Binder substitutions at the surface of MraZ

Target, the transcriptional regulator MraZ from the Terrabacteria group: MFLGEYQHVLDAKGRLSLPVKYRAEMTGKLVVAKGLGECLYVYSAEEYRAFIRRLMEQDDFDPRFRQVRRFFTSGAIETELDSAGRISLPANLREHAHLEKEVAVIGNGNRIELWDAARWAAYNGETAERIEDVARELAELGIL

Starting design, a minibinder of 85 residues: GRLEALIAEYDAIARKEGTEAAEAGADGQGIDDLQFRLQKELKDKADQIKEEEPELDKDDADDAVLDAWDEQHAYIMDQYEEHNQ

Structure prediction before any mutation:
Amino acid sequence: MFLGEYQHVLDAKGRLSLPVKYRAEMTGKLVVAKGLGECLYVYSAEEYRAFIRRLMEQDDFDPRFRQVRRFFTSGAIETELDSAGRISLPANLREHAHLEKEVAVIGNGNRIELWDAARWAAYNGETAERIEDVARELAELGIL
Amino acid sequence: GRLEALIAEYDAIARKEGTEAAEAGADGQGIDDLQFRLQKELKDKADQIKEEEPELDKDDADDAVLDAWDEQHAYIMDQYEEHNQ
């Protein structure tokens, strides 16, 4: 379970420290994939397999599910933390999320998200303006 | 030169502040915040030196800063882990 928000710096070799709290849950192989909204998703290998399995079980007649699967799988890499607790991000993933220097490291339940820090701040500002209306809509649907 | 002096300055800061944070009982968030600040400051100041001294080999300068930060990061983590045994 990944909760909270942290900031870290991308170094000249494209490495990023994971927060100390998150490292205990990332002790094996992990997967970095392109995320929705110009961010990266980081999963344990186990959580990534579960995520992809759910996408693969969707209706093949709907091309939207095929498109989403390709988006998440085509750029994904399997890697692991180095001895100092850092993840190495290849250039194509850094380009997708616009990661150059300061990175917001966000807990999102079963995954970590990596955002450019300024883009994350802007996203949060917009969320704060809309979240009560969004929550009300979901409550009316019986989801919240 | 200036880069070497900057690295020595941040070696001292990391040793002092890493020890102080561990002795104050900093949690993982506090250690993450300290590391973010020091890494950012070192990188920003090193980047300024590289712009102002065009005679520096930029690859050698980047390697020196990365090596310095690896040691500074390791010191801070060692102090944190020792305190939380």
């Amino acid at each position: 379970m990944f909760l909270g928000e942290y900031q870290h710096v991308l170094d000249a070799k494209g490495r990023l420290s994971l927060p100390v709290k998150y490292r205990a849950e990332m002790t094996g192989k992990l997967v970095v994939a392109k995320g929705l909204g110009e961010c990266l998703y980081v999963y344990s290998a186990e959580e990534y397999r579960a995520f992809i399995r759910r996408l693969m079980e969707q209706d093949d007649f709907d091309p939207r599910f095929r498109q989403v699967r390709r988006f998440f799988t085509s750029g994904a890499i399997e890697t692991e933390l180095d001895s100092a607790g850092r993840i190495s991000l290849p250039a194509n993933l850094r380009e997708h999320a616009h990661l150059e220097k300061e990175v917001a490291v966000i807990g999102n339940g079963n995954r970590i998200e990596l955002w450019d820090a300024a883009r994350w701040a802007a996203y949060n500002g917009e969320t704060a303006e809309r979240i009560e209306d969004v929550a009300r809509e979901l409550a009316e649907l019986g989801i919240l | 030169g200036r880069l070497e002096a900057l690295i020595a300055e941040y070696d001292a800061i990391a040793r002092k502040e890493g020890t102080e944070a561990a002795e104050a009982g900093a949690d993982g968030q506090g250690i993450d915040d300290l590391q973010f600040r020091l890494q950012k400051e070192l990188k920003d100041k090193a980047d300024q030196i590289k712009e102002e001294e065009p005679e520096l080999d930029k690859d050698d300068a980047d390697d020196a800063v990365l090596d310095a930060w690896d040691e500074q990061h390791a010191y801070i983590m060692d102090q944190y882990e020792e305190h939380n045994q």

The site on MraZ took in strand residues Y6 to V9, a loop carrying D11 and K13, and P19 and V20 at the start of a helix. Target R15, A84, R86, K101 and E102 completed it. The binder met this surface with its second and third helices. All structures and binding effects described here are computational predictions, with no experimental measurements behind them. Each variant was built on and compared with the template, the best design up to that point.

D32P sent computed binding sharply down. In the binder's second helix, D32 had rested against target H8, P19 and V20 and hydrogen-bonded to the V20 backbone. The variant could not be placed reliably on the target. Proline cannot make that side-chain bond and tends to disrupt helices, and either effect could have been responsible.

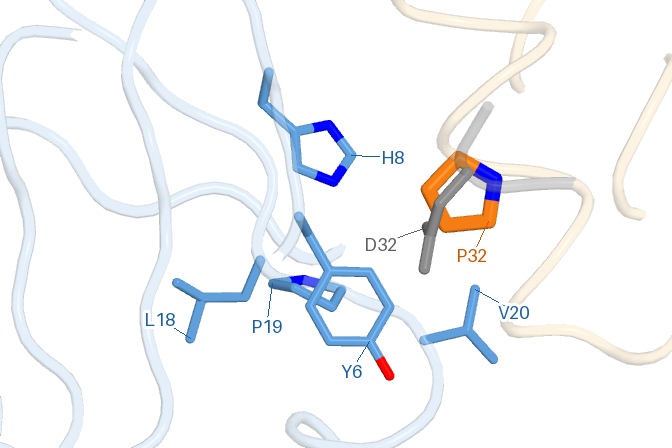
D32P laid onto the template's pose near target H8, P19 and V20, with the old side chain gray, the new one orange and target residues blue. In every panel, a dashed line is a polar contact in that particular model; a bond that most other predictions lack is treated as absent in the text.

With G28D and K43M together, both in the second helix, the binder was predicted to bind much more tightly. G28 had only grazed target V20, whereas D28 lay against V20 and K21. M43 kept the lysine's contact with target K101 and also reached V9 and D11. Removing a positive charge beside K101 and adding a flexible nonpolar chain beside V9 may have helped, as may the fuller contact at position 28, but the effects were not separated. This variant became the template.

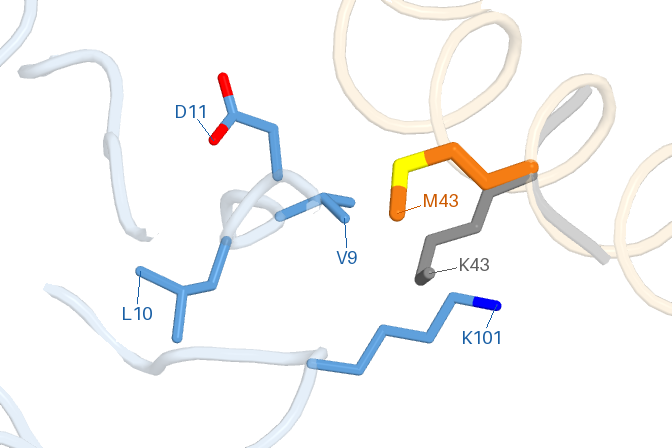
K43M with target V9, L10, D11 and K101.

The pair D32L and K40Y caused a large fall in computed binding. No dependable pose emerged. Leucine could not reproduce the hydrogen bond from binder D32 to the target V20 backbone, and tyrosine could not form the salt bridge from binder K40 to target E102. Either loss might have contributed.

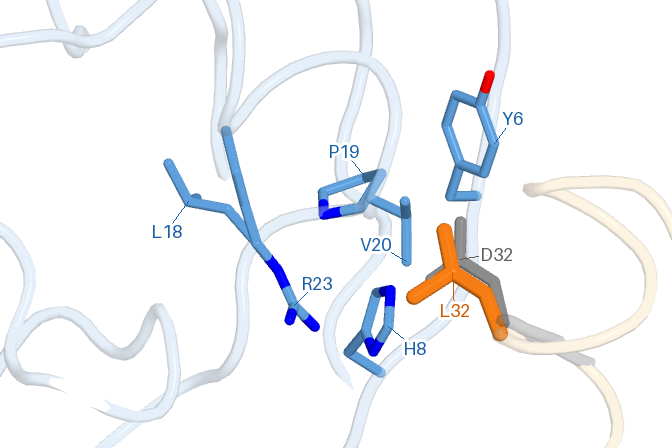
D32L laid onto the template's pose among target Y6, H8, P19 and V20.

A variant carrying D44A and L66W was predicted to bind far more weakly, and its placement was uncertain. Binder D44 had formed a salt bridge with target K101, while L66, in the third helix, had lain along target D11, A12 and K13. Alanine removed the charge, and tryptophan may have been too bulky for the loop, though neither was tested alone.

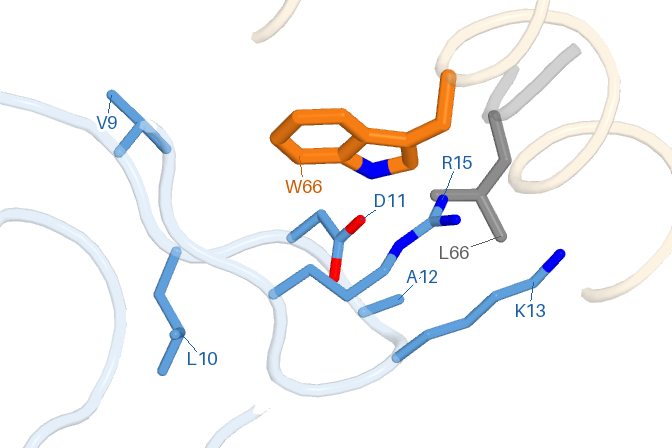
L66W beside target D11, A12 and K13.

Computed binding went up with Q29R. The new arginine in the second helix retained the glutamine's contact with target Y6 and added a hydrogen bond to the backbone of E5. Its length and hydrogen-donating tip probably let it reach a backbone carbonyl that glutamine had not engaged. R29 joined D28 and M43 in the template.

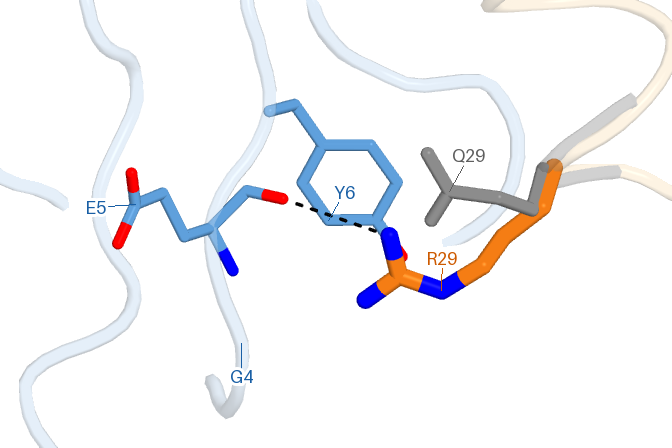
Q29R next to target G4, E5 and Y6.

Combining R29K with D70K lowered computed binding greatly. K29 still touched target Y6 but lost the bond to E5. In the third helix, D70 had formed salt bridges with target R15 and R86, and K70 found no lasting contact. A positive charge facing those arginines was a plausible liability alongside the lost hydrogen bond. A new salt bridge from binder D63 to target K13 did not compensate.

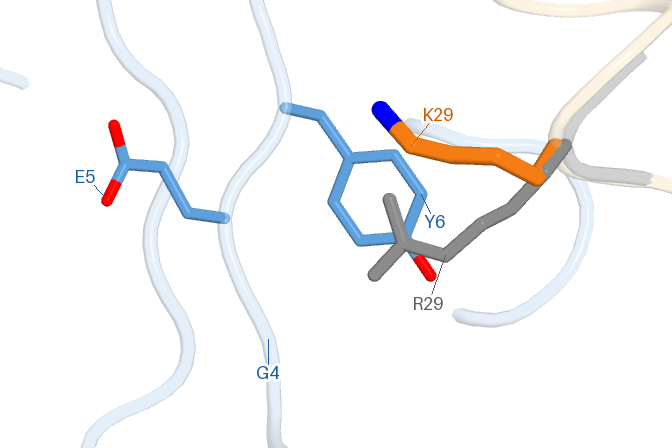
R29K near target G4, E5 and Y6.

F36Y left computed binding essentially unchanged. F36, in the second helix, had covered target Q7, H8, V9 and E102. Tyrosine stayed against the first three and hydrogen-bonded to Q7 and E102, while binder K40 gained contact with V9. The new bonds may only have repaid the cost of taking polar groups out of water. The template kept F36.

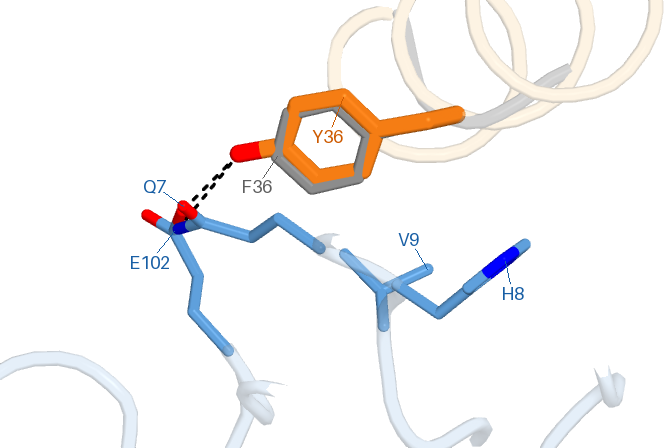
F36Y against target Q7, H8, V9 and E102.

The binder was predicted to bind more weakly with F36L and L66I. L36 reached target Q7 and H8 but no longer V9 or E102, and I66 kept D11 and K13 but lost A12. Binder M43 also parted from target V9, and binder D70 lost its salt bridge to R15. A smaller side chain on the strand and a beta-branched one at the loop seemed to loosen the fit, in unknown proportions.

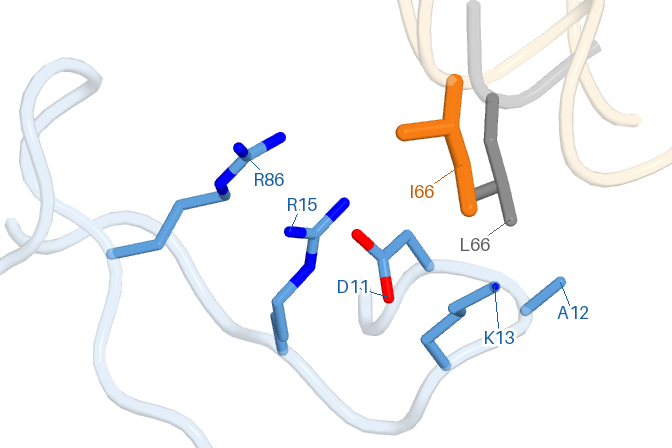
L66I with target D11, A12, K13, R15 and R86.

K40Y with D47R brought computed binding down. Y40 spread over target V9, K101 and E102 but gave up the salt bridge to E102. Further along the second helix, D47 had paired with target K101, and arginine put a like charge there instead. The broader contact apparently did not offset the poorer charge matching.

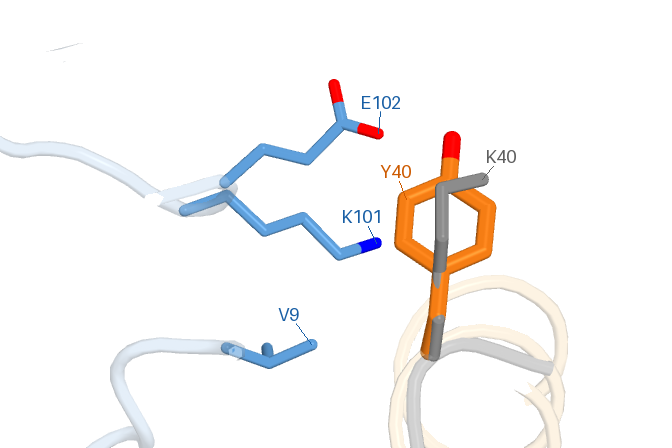
K40Y beside target V9, K101 and E102.

M43Q and D62E together made no appreciable difference to computed binding. Q43 exchanged the methionine's contacts with target V9 and D11 for a hydrogen bond to the L10 backbone, possibly an even trade. In the third helix, E62 touched target A12 just as D62 had. Neither substitution was kept.

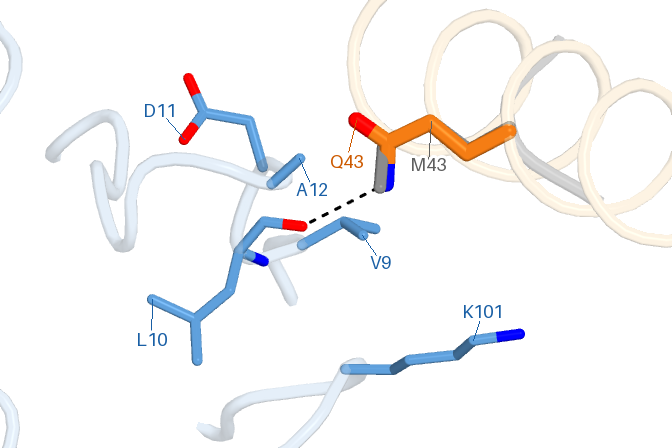
M43Q near target V9, L10 and D11.

With M43D alone, computed binding went down. Aspartate merely brushed target V9 and K101, and binder D32 lost contact with target H8. The short side chain probably could not span the gap as methionine or glutamine did, and its negative charge may have been unwelcome near target D11.

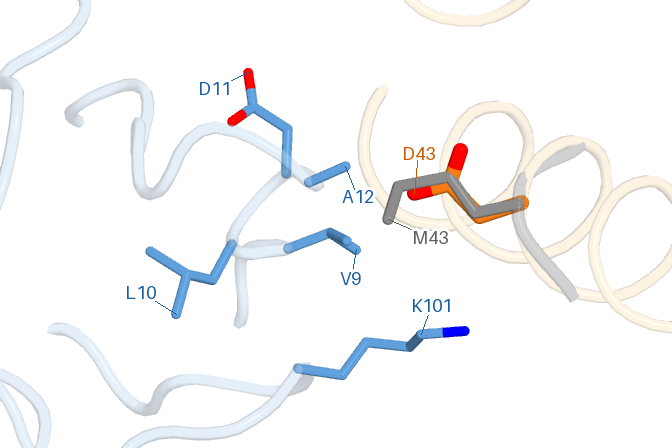
M43D with target V9, D11 and K101.

The I31L variant was predicted to bind more weakly. Leucine at this second-helix position made fuller contact with target V20 than isoleucine had, but binder Y80 lost its own contact with V20. The leucine may have displaced Y80, although the contacts alone did not settle why the exchange was unfavorable.

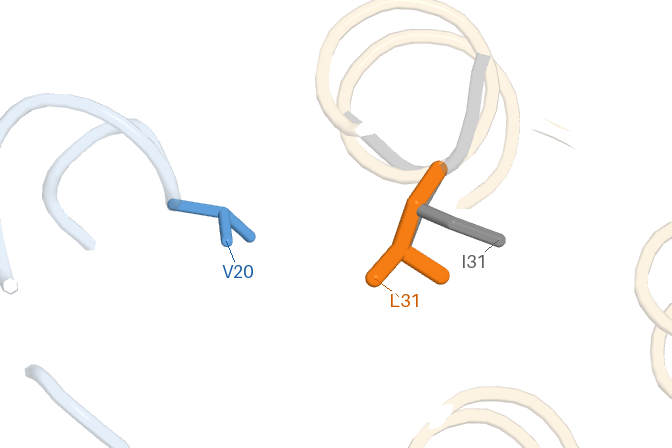
I31L next to target V20.

A steep drop in computed binding followed R29P and M77F. P29 had no steady hold on the target, giving up both Y6 and the hydrogen bond to E5. In the third helix, F77 lay against target V20 as methionine had. The lost contacts and proline's strain on a helix made position 29 the likelier cause, though the phenylalanine was not assessed separately.

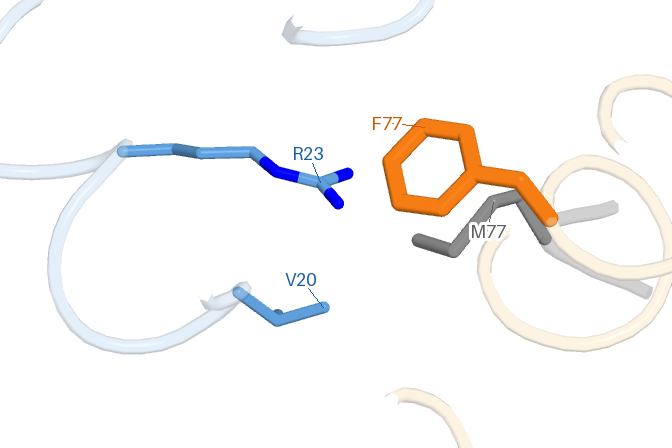
M77F near target V20 and R23.

D28I paired with F36L was predicted to bind much more weakly. The complex had no trustworthy pose, so new contacts could not be read. Binder D28 had touched target V20, and F36 had spanned Q7 to V9 and E102. Both variants containing F36L had fared poorly, suggesting a need for the ring, but each carried another substitution.

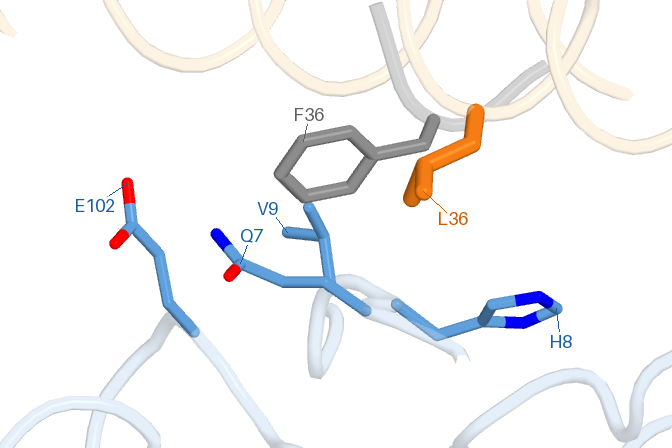
F36L with target Q7, H8, V9 and E102.

Computed binding fell a long way with F36K and H73Q, and the binder's position was unresolved. Lysine replaced the flat ring over target Q7, H8 and V9 with a flexible, charged chain. Glutamine replaced a third-helix histidine that had touched target A84. Losing the ring's broad contact was a reasonable but unproven explanation.

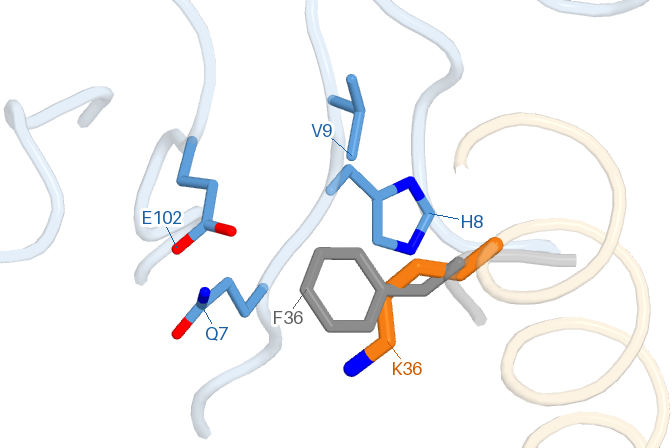
F36K by target Q7, H8, V9 and E102.

With L66D and H73D, the binder was predicted to bind more tightly. D66 kept the contacts with target D11, A12 and K13 and added hydrogen bonds to the A12 and K13 backbone, while binder D67 gained a salt bridge to K13. D73 only skimmed target A84. A carboxylate is well suited to exposed backbone NH groups in a loop, which may have outweighed having binder D66 and D70 near the like charge of target D11. Both substitutions entered the template, their separate effects unknown.

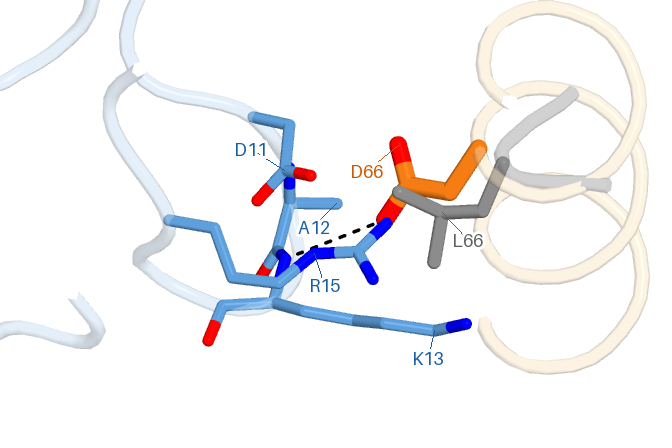
L66D against target D11, A12, K13 and R15.

M43I together with D66N drove computed binding far down. I43 kept only target D11, losing V9 and K101. N66 also touched only D11, and its backbone hydrogen bonds were gone. Target K13 now paired with binder D63 instead of D67, and binder D70 was no longer close to target D11. Isoleucine's shorter reach and asparagine's weaker hydrogen-bond acceptance could both have mattered, and the template was retained.

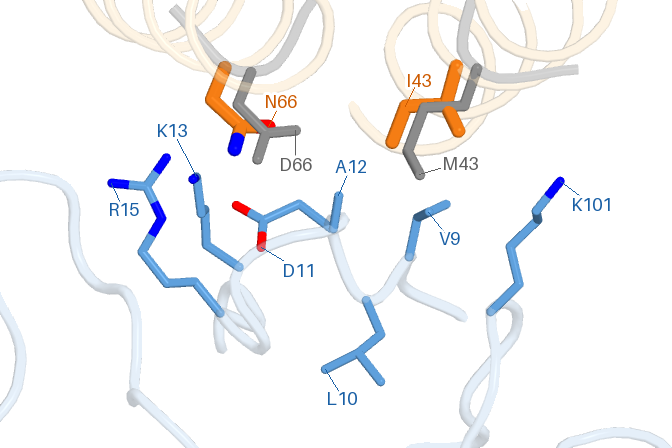
D66N and M43I with target V9, D11, A12, K13 and K101.

The best design overall carried G28D, Q29R, K43M, L66D and H73D. It had a confidently modelled interface and was predicted to bind far more tightly than the start: GRLEALIAEYDAIARKEGTEAAEAGADDRGIDDLQFRLQKELMDKADQIKEEEPELDKDDADDAVDDAWDEQDAYIMDQYEEHNQ

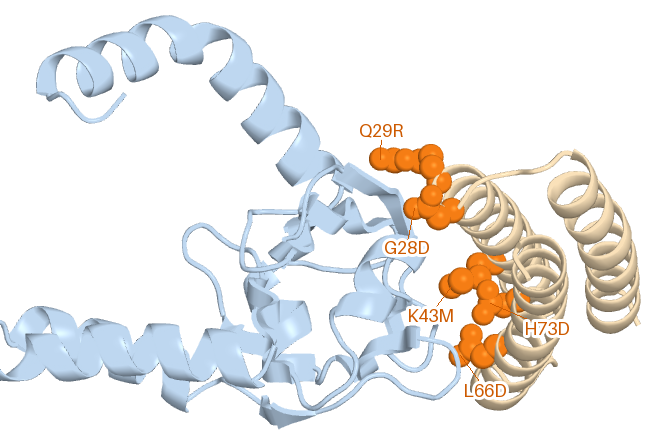
The final complex, with the target pale blue, the binder pale orange and side chains that differ from the start shown as orange spheres.

The predictions favored a binder that engaged the exposed backbone of MraZ, with R29 reaching target E5, D32 meeting V20, and D66 meeting A12 and K13. Along the target strand from Q7 to V9, they favored an aromatic ring at binder position 36, either phenylalanine or tyrosine, and a long, neutral, flexible side chain at 43, with methionine retained and glutamine apparently tolerated. Binder D28, I31, M77 and Y80 were the preferred surroundings for target V20.

They also favored matched charges: binder K40 opposite target E102, D44 and D47 opposite K101, D67 opposite K13, and D70 opposite R15 and R86. The changes to avoid were proline in the second helix, loss of D32 or the ring at 36, short side chains at 43, and positive charges at 47 or 70. Apart from D32P, M43D and I31L, the unfavorable substitutions came in pairs, so their individual costs remained inferences.